Biochemist: The target is the SKP1 component POZ domain-containing protein from Cryptomeria japonica.

Target sequence: MAANIITLRLCKGTKDFEDFEVERMVAMESEVIKNCIQDTHHGMEPLKLCLPSGHTEPVKVLEKVLEYCEYHAHAKSNSISEEDVKIWDTDFAKNIMAADRNLGSVCHILKAADFLQIIGLCNLLSKTIANFIKDNFFKDGTE

Starting binder: MDIPELFEKFEKGEISLFEFAIEFAEIYAKENYEKLEEYAKEFDTPEERERSKKLRKKLDEELKKLAKEKNQ

Predicted starting complex, target first:
């Protein structure tokens, strides 16, 4: 019963934390969190997360990561088609790229996805950044 | 590391697509984007056109590899 809701305790600074209540199936989309649940406890105690260092708002970063994990966990549970998942992923990445002009948001979210070992999100955002580079720096003269 | 060095390492195959993407985004987030847009204009010159085509081809190849891995 308590194992169905996992509390993630996000570091915001020294002794400054914010708790996130997530479904176990959503938390399990992260290989890092999955291993922590299996090794240390069965989801009864908050799981402390300190994302890679930066000058960002870690709450906003984790919220976007969890948004991805929530969709993908439920998509698997509801047998959502790969076509619909691809459409959702494309829109999700588009919104992250639109958040600022300097790629700061996508950079921090990609770092968090790598730290949490969420391979689908890593691949999605790496592809998205690569296409940005291609479109803006490696132009084909023939278009 | 700066953008020219990053592009050279990617062209030589010394870094992965993931490393390329995250390092680029990190540099882009730190730099004044007007400077980076200025650099992009330099890469769109006749002198750099051939290298730009090589880098585009390399990037397309890496993106194809990523798509294949995702399907497995």
């Amino acid at each position: 019963m308590a194992a169905n809701i996992i509390t993630l305790r996000l570091c915001k600074g020294t002794k400054d934390f914010e708790d996130f209540e997530v479904e176990r199936m959503v938390a399990m989309e992260s290989e890092v969190i999955k291993n922590c649940i299996q090794d240390t406890h069965h989801g009864m105690e908050p799981l402390k997360l300190c994302l890679p260092s930066g000058h960002t708002e870690p709450v906003k970063v984790l919220e976007k990561v969890l948004e991805y994990c929530e969709y993908h966990a439920h998509a698997k549970s509801n047998s959502i088609s790969e076509e619909d998942v691809k459409i959702w992923d494309t829109d999700f990445a588009k919104n992250i790229m639109a958040a600022d002009r300097n790629l700061g948001s996508v950079c921090h979210i990609l770092k968090a996805a790598d730290f949490l070992q969420i391979i689908g999100l890593c691949n999605l955002l790496s592809k998205t950044i690569a296409n940005f580079i291609k479109d803006n720096f490696f132009k084909d003269g023939t278009e | 590391m700066d953008i020219p060095e990053l592009f050279e390492k990617f062209e030589k195959g010394e870094i992965s697509l993931f490393e390329f993407a995250i390092e680029f985004a990190e540099i882009y987030a730190k730099e004044n984007y007007e400077k980076l847009e200025e650099y992009a204009k330099e890469f769109d010159t006749p002198e750099e056109r051939e290298r730009s085509k090589k880098l585009r081809k390399k990037l397309d190849e890496e993106l194809k590899k990523l798509a294949k891995e995702k399907n497995q």

All structures and binding outcomes here are computed predictions, not measurements.

The first trial is L55I. What happens?

Structural biologist: Binder L55, in helix 4, rests against target F138. The edit is predicted to be harmful. Isoleucine still touches that ring, but binder F20 loses contact with it, so branching nearer the backbone may disturb the surrounding fit. The starting sequence remains the working design.

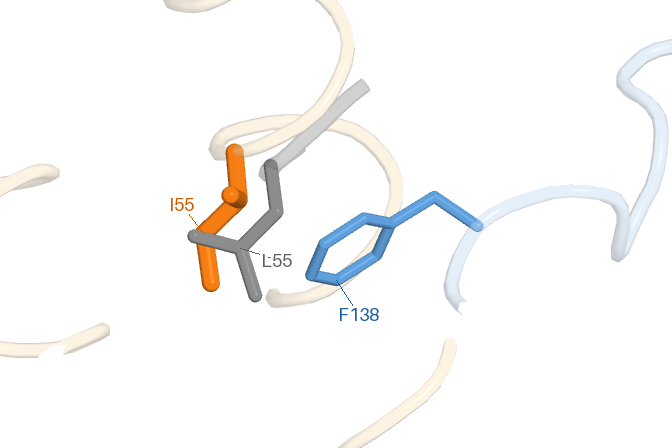
L55I beside target F138, with the old side chain gray, the new one orange and target residues blue. In every panel, a dashed line is a polar contact in that particular model; only those that persist from model to model count as bonds in the text.

Biochemist: What about K70E, near the end of that helix?

Structural biologist: The lysine only grazes target D89. Predicted affinity is higher with glutamate, so K70E joins the working design. It forms a hydrogen bond to target N123 and a salt bridge with target K127, suggesting that negative charge suits this spot.

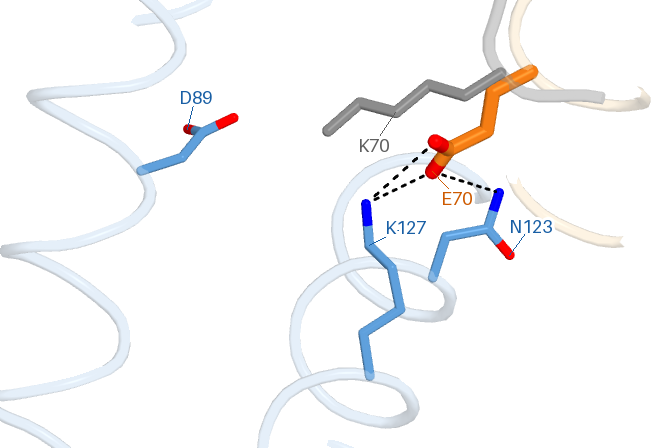
K70E with target D89, N123 and K127.

Biochemist: And L55I on this new background?

Structural biologist: The leucine again starts against target F138, and predicted affinity again is lower. Isoleucine keeps that contact, but binder F20 loses it and binder L59 leaves target A130, pointing to the same packing problem.

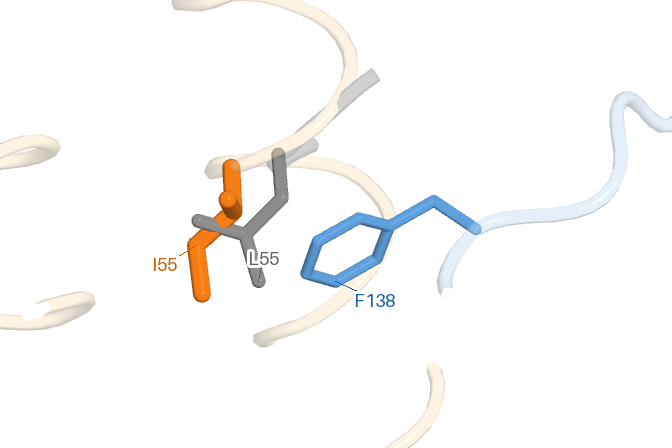
L55I beside target F138.

Biochemist: How does F18L fare in helix 2?

Structural biologist: The phenylalanine lies against target L110 and D114. Replacing it is predicted to be harmful. Leucine reaches both residues, but probably covers them less well than a broad ring.

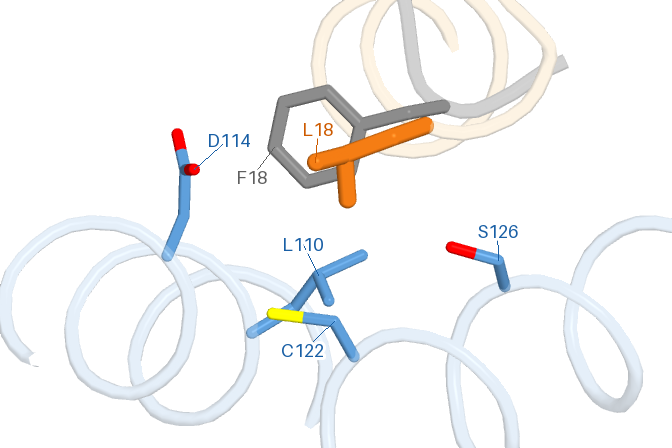
F18L with target L110, D114, C122 and S126.

Biochemist: What does L36I do in helix 3?

Structural biologist: The leucine hardly reaches target F137. The edit is predicted to be harmless, with no real gain, so it is not kept. Isoleucine settles against that ring, apparently adding too little to matter.

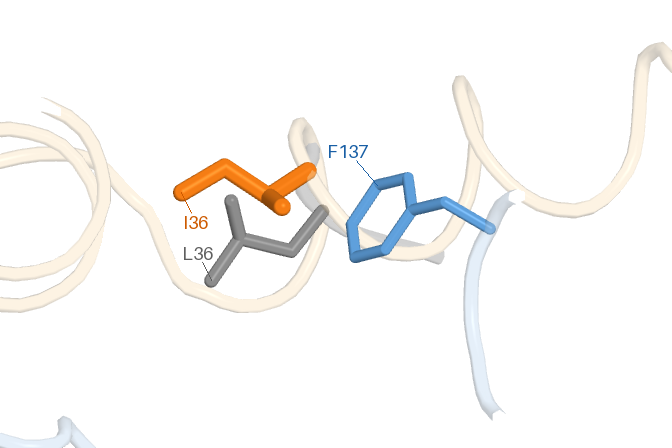
L36I beside target F137.

Biochemist: And A29Y, in helix 2?

Structural biologist: The alanine shares a backbone hydrogen bond with target N102. Predicted affinity is about the same, and alanine stays. Tyrosine preserves the bond and lies against target N102, G104 and H108, but contacts lost elsewhere may offset these additions.

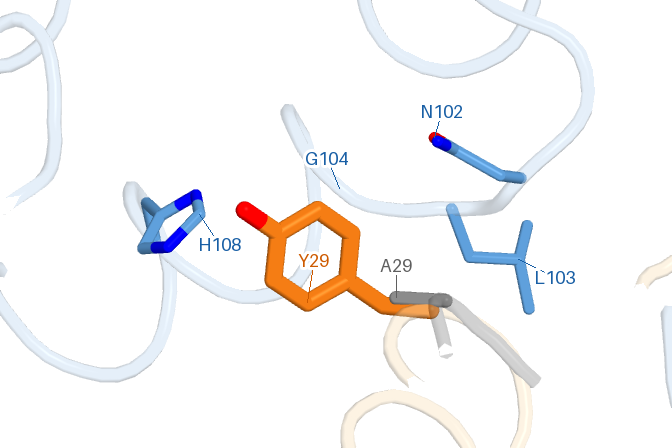
A29Y with target N102, L103, G104 and H108.

Biochemist: What comes of R49Y in helix 4?

Structural biologist: The arginine has no consistent partner on the target. The swap is predicted to be harmless but is not carried forward. Tyrosine meets target K139, which also gains a salt bridge with binder D44. These contacts don't explain the lack of benefit.

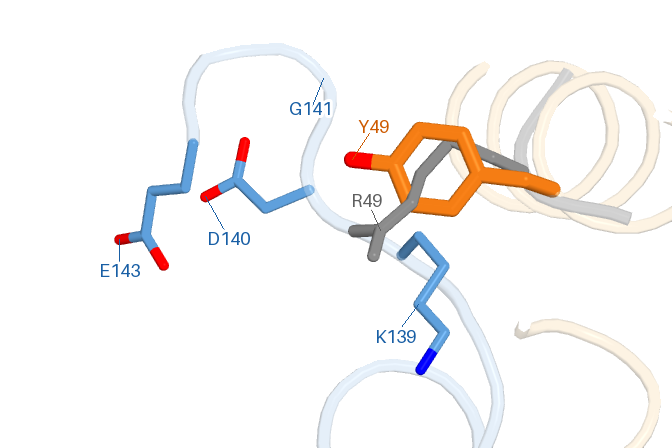
R49Y with target K139, D140, G141 and E143.

Biochemist: Returning to binder position 70, what about E70N?

Structural biologist: The glutamate hydrogen-bonds to target N123 and pairs with target K127. With asparagine, predicted affinity is lower. The hydrogen bond survives but the salt bridge goes, which suggests that the charge matters. Glutamate stays.

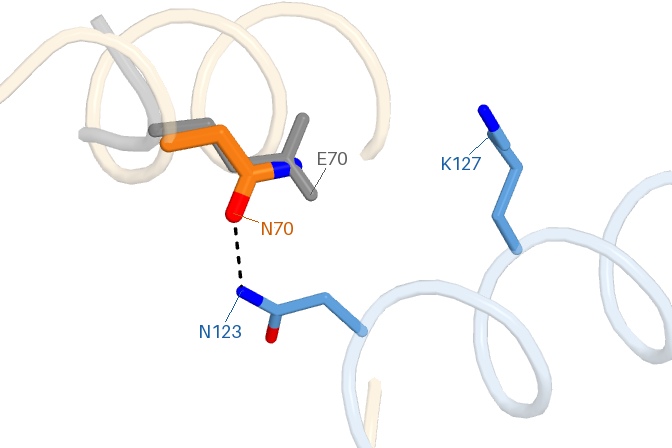
E70N with target N123 and K127.

Biochemist: And R56K, also in helix 4?

Structural biologist: The arginine touches target K134, F138 and D140, hydrogen-bonds to the F138 backbone and forms a salt bridge with target E143. Lysine is predicted to be harmful. It keeps the salt bridge and still touches F138, but loses the rest, so positive charge alone seems insufficient.

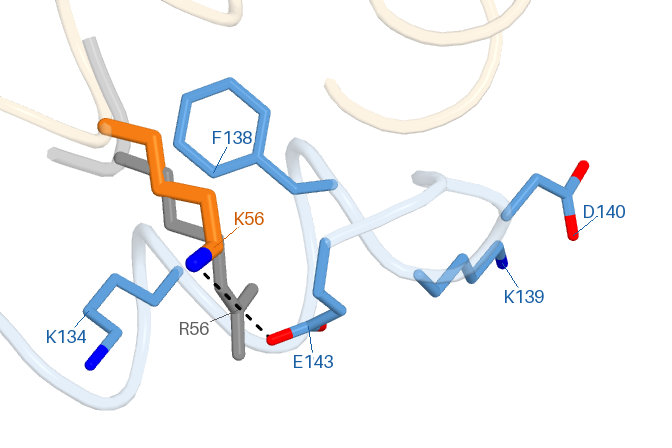
R56K with target K134, F138, D140 and E143.

Biochemist: What about R56F?

Structural biologist: This replaces the same arginine, with its mix of polar and packing contacts. Predicted affinity is lower here too. The ring lies along target K134, F138, K139 and D140 but cannot donate a hydrogen bond. Both replacements lose the bond to the target backbone, making that a plausible cause.

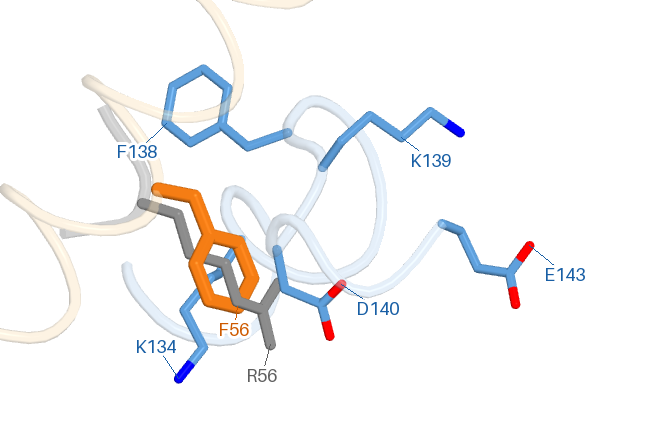
R56F with target K134, F138, K139 and D140.

Biochemist: How does L55P turn out?

Structural biologist: It removes the leucine beside target F138 and is predicted to be harmful. Proline still touches that ring, but lacks the backbone NH needed within a helix. It may distort helix 4, where binder S52 and E70 both lose hydrogen bonds to the target.

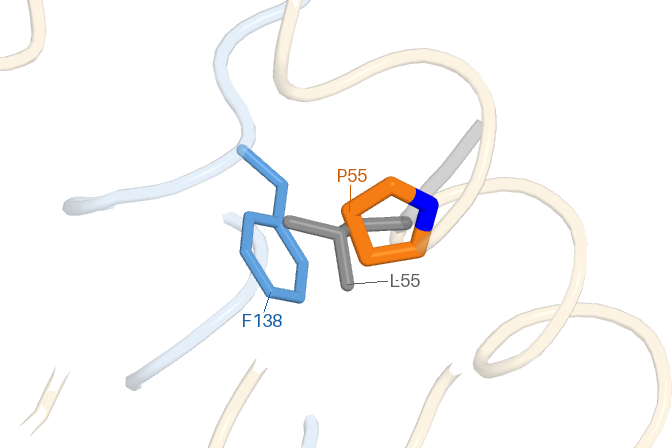
L55P beside target F138.

Biochemist: And A29T?

Structural biologist: The alanine's backbone bonds to that of target N102. Predicted affinity is lower with threonine. That bond disappears and the binder shifts, with threonine touching target C107 and H108 and hydrogen-bonding to target K111. Since tyrosine is tolerated, branching next to the backbone is a likelier problem than size.

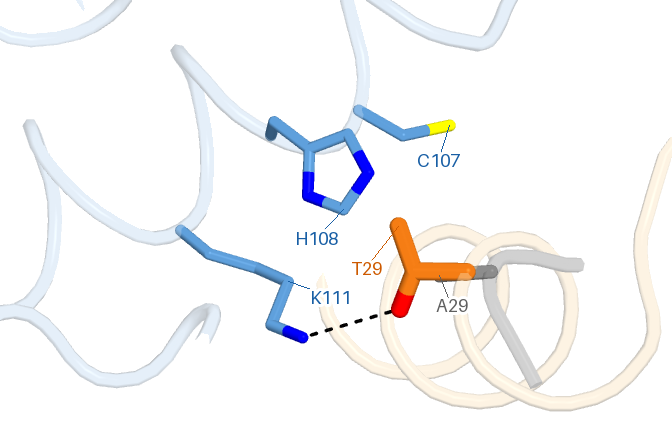
A29T with target C107, H108 and K111, the old binder overlaid on the new pose.

Biochemist: What does F7I do in helix 1?

Structural biologist: The phenylalanine spans target I133, F137 and F138. The edit is predicted to be harmful. Isoleucine reaches only F138, so it is probably too short to cover this hydrophobic patch.

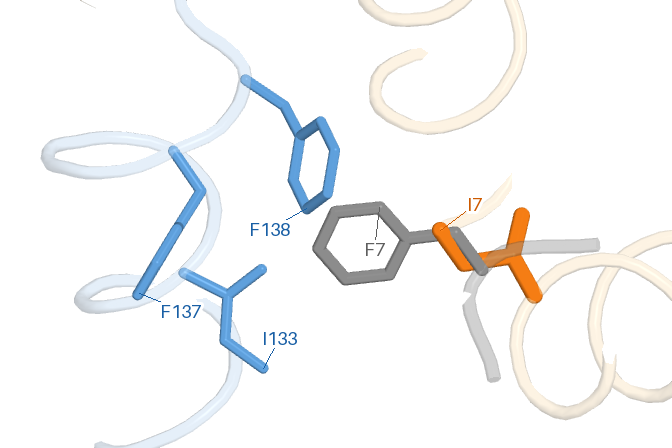
F7I with target I133, F137 and F138.

Biochemist: And Y28I, in helix 2?

Structural biologist: The tyrosine contacts target N102, L103 and F132. Predicted affinity is essentially unchanged, and the working design keeps tyrosine. Isoleucine retains only L103, but new backbone hydrogen bonds from binder E31 and Y33 to target N102 and R101 may compensate.

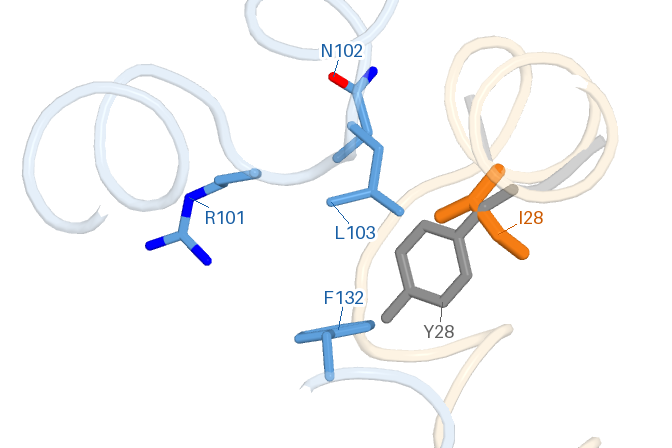
Y28I with target R101, N102, L103 and F132.

Biochemist: What happens with L55W?

Structural biologist: The leucine sits against target F138, and with tryptophan predicted affinity is far lower. The new ring touches F138, but binder F20 loses that contact and binder F24 loses target F132 and F137. The added bulk probably pries the hydrophobic cluster apart.

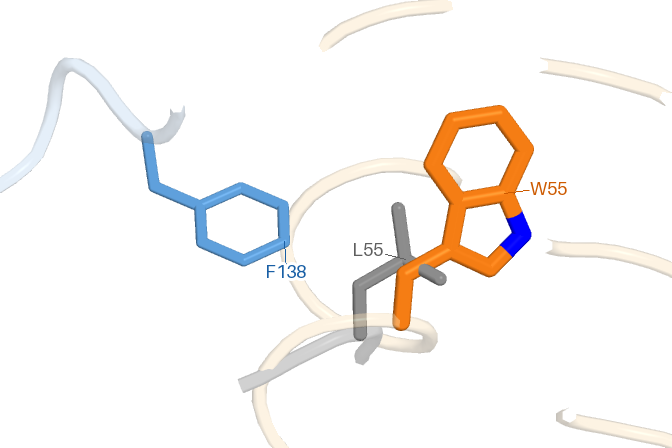
L55W beside target F138.

Biochemist: How about F24Y, in helix 2?

Structural biologist: The phenylalanine nestles among target L103, F132, I133 and F137. This edit is predicted to be very harmful. Tyrosine keeps the same neighbors, so the likely cost is burying a polar hydroxyl among side chains that cannot hydrogen-bond to it.

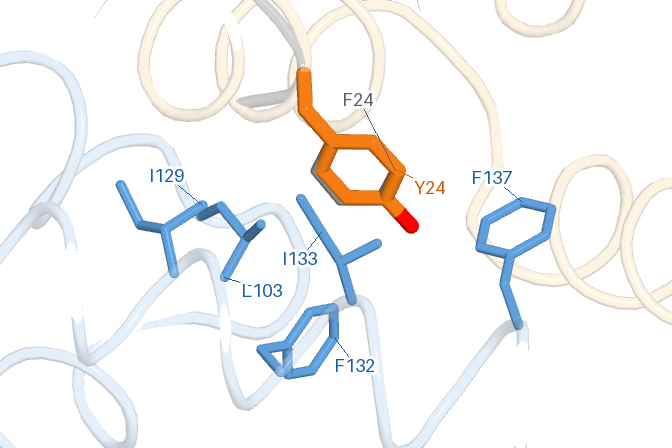
F24Y with target L103, F132, I133 and F137.

Biochemist: And R56E?

Structural biologist: The arginine bonds to the backbone of target F138 and pairs with target E143. Predicted affinity is much lower with glutamate, which merely touches F138. Beyond losing both interactions, it is probably repelled by target D140 and E143.

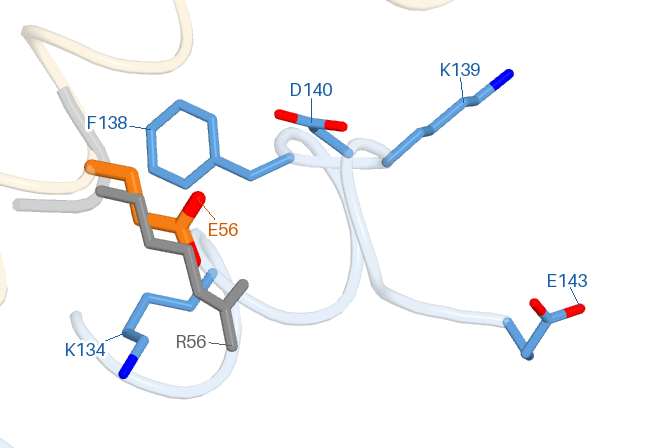
R56E with target K134, F138, D140 and E143.

Biochemist: What about D60G, a turn further along helix 4?

Structural biologist: The aspartate forms a salt bridge with target K134. Glycine is predicted to be strongly harmful. It makes no lasting target contact and may also loosen the helix; this trial cannot separate those effects.

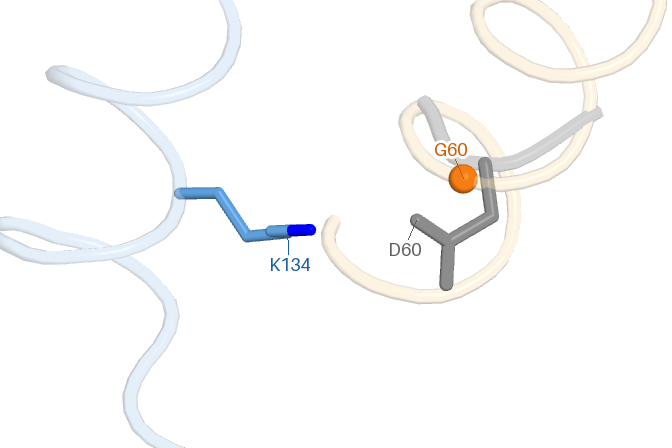
D60G beside target K134.

Biochemist: And L63F, in the same helix?

Structural biologist: The leucine leans on target K127. The edit is predicted to be helpful and enters the working design. Phenylalanine reaches target K127, A130 and N131, probably covering more of that helix's surface.

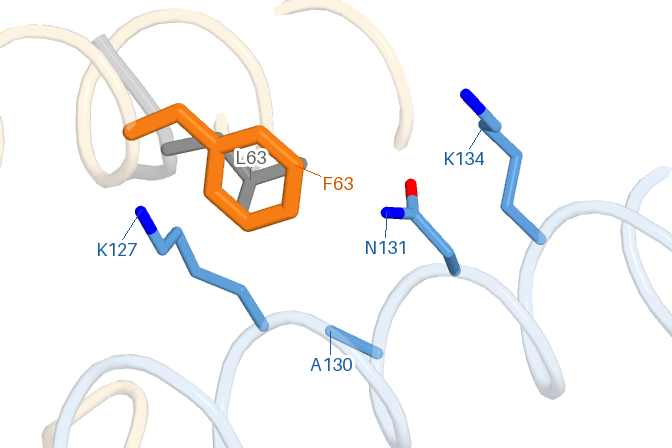
L63F with target K127, A130, N131 and K134.

Biochemist: Which design is best overall?

Structural biologist: The one carrying K70E/L63F. Its predicted affinity is far higher than the starting binder's, and its interface is modelled with confidence.

Final binder: MDIPELFEKFEKGEISLFEFAIEFAEIYAKENYEKLEEYAKEFDTPEERERSKKLRKKLDEEFKKLAKEENQ

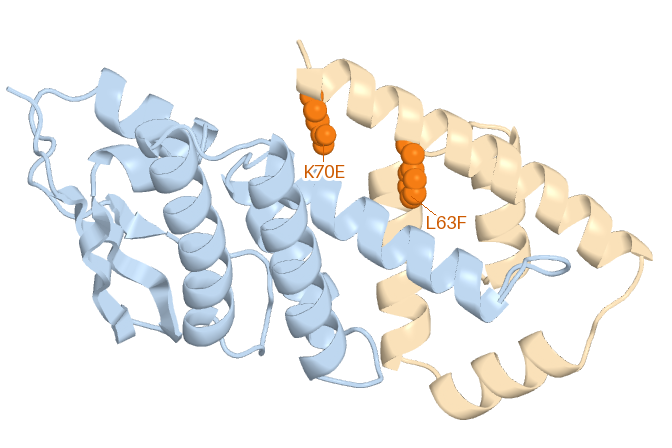
The final complex, with the target pale blue, the binder pale orange and the K70E/L63F side chains as orange spheres.

Biochemist: So what does this target want from a binder?

Structural biologist: The predictions favor a closely fitted hydrophobic center, with binder F7, F24 and L55 around target I133, F137 and F138. They also favor phenylalanine at binder positions 18 and 63, where leucine does less well.

Among the binder's polar residues, they favor R56, which reaches the target backbone, and acidic D60 and E70, near target K134 and K127. Neither of those salt bridges appears in the final model, so the exact pairings are less certain than the preferences.

Binder positions 28, 36 and 49 tolerate the replacements tried, and position 29 accepts tyrosine but not threonine. The predictions weigh most heavily against a hydroxyl on the ring at binder position 24, tryptophan at 55, negative charge at 56 and glycine at 60.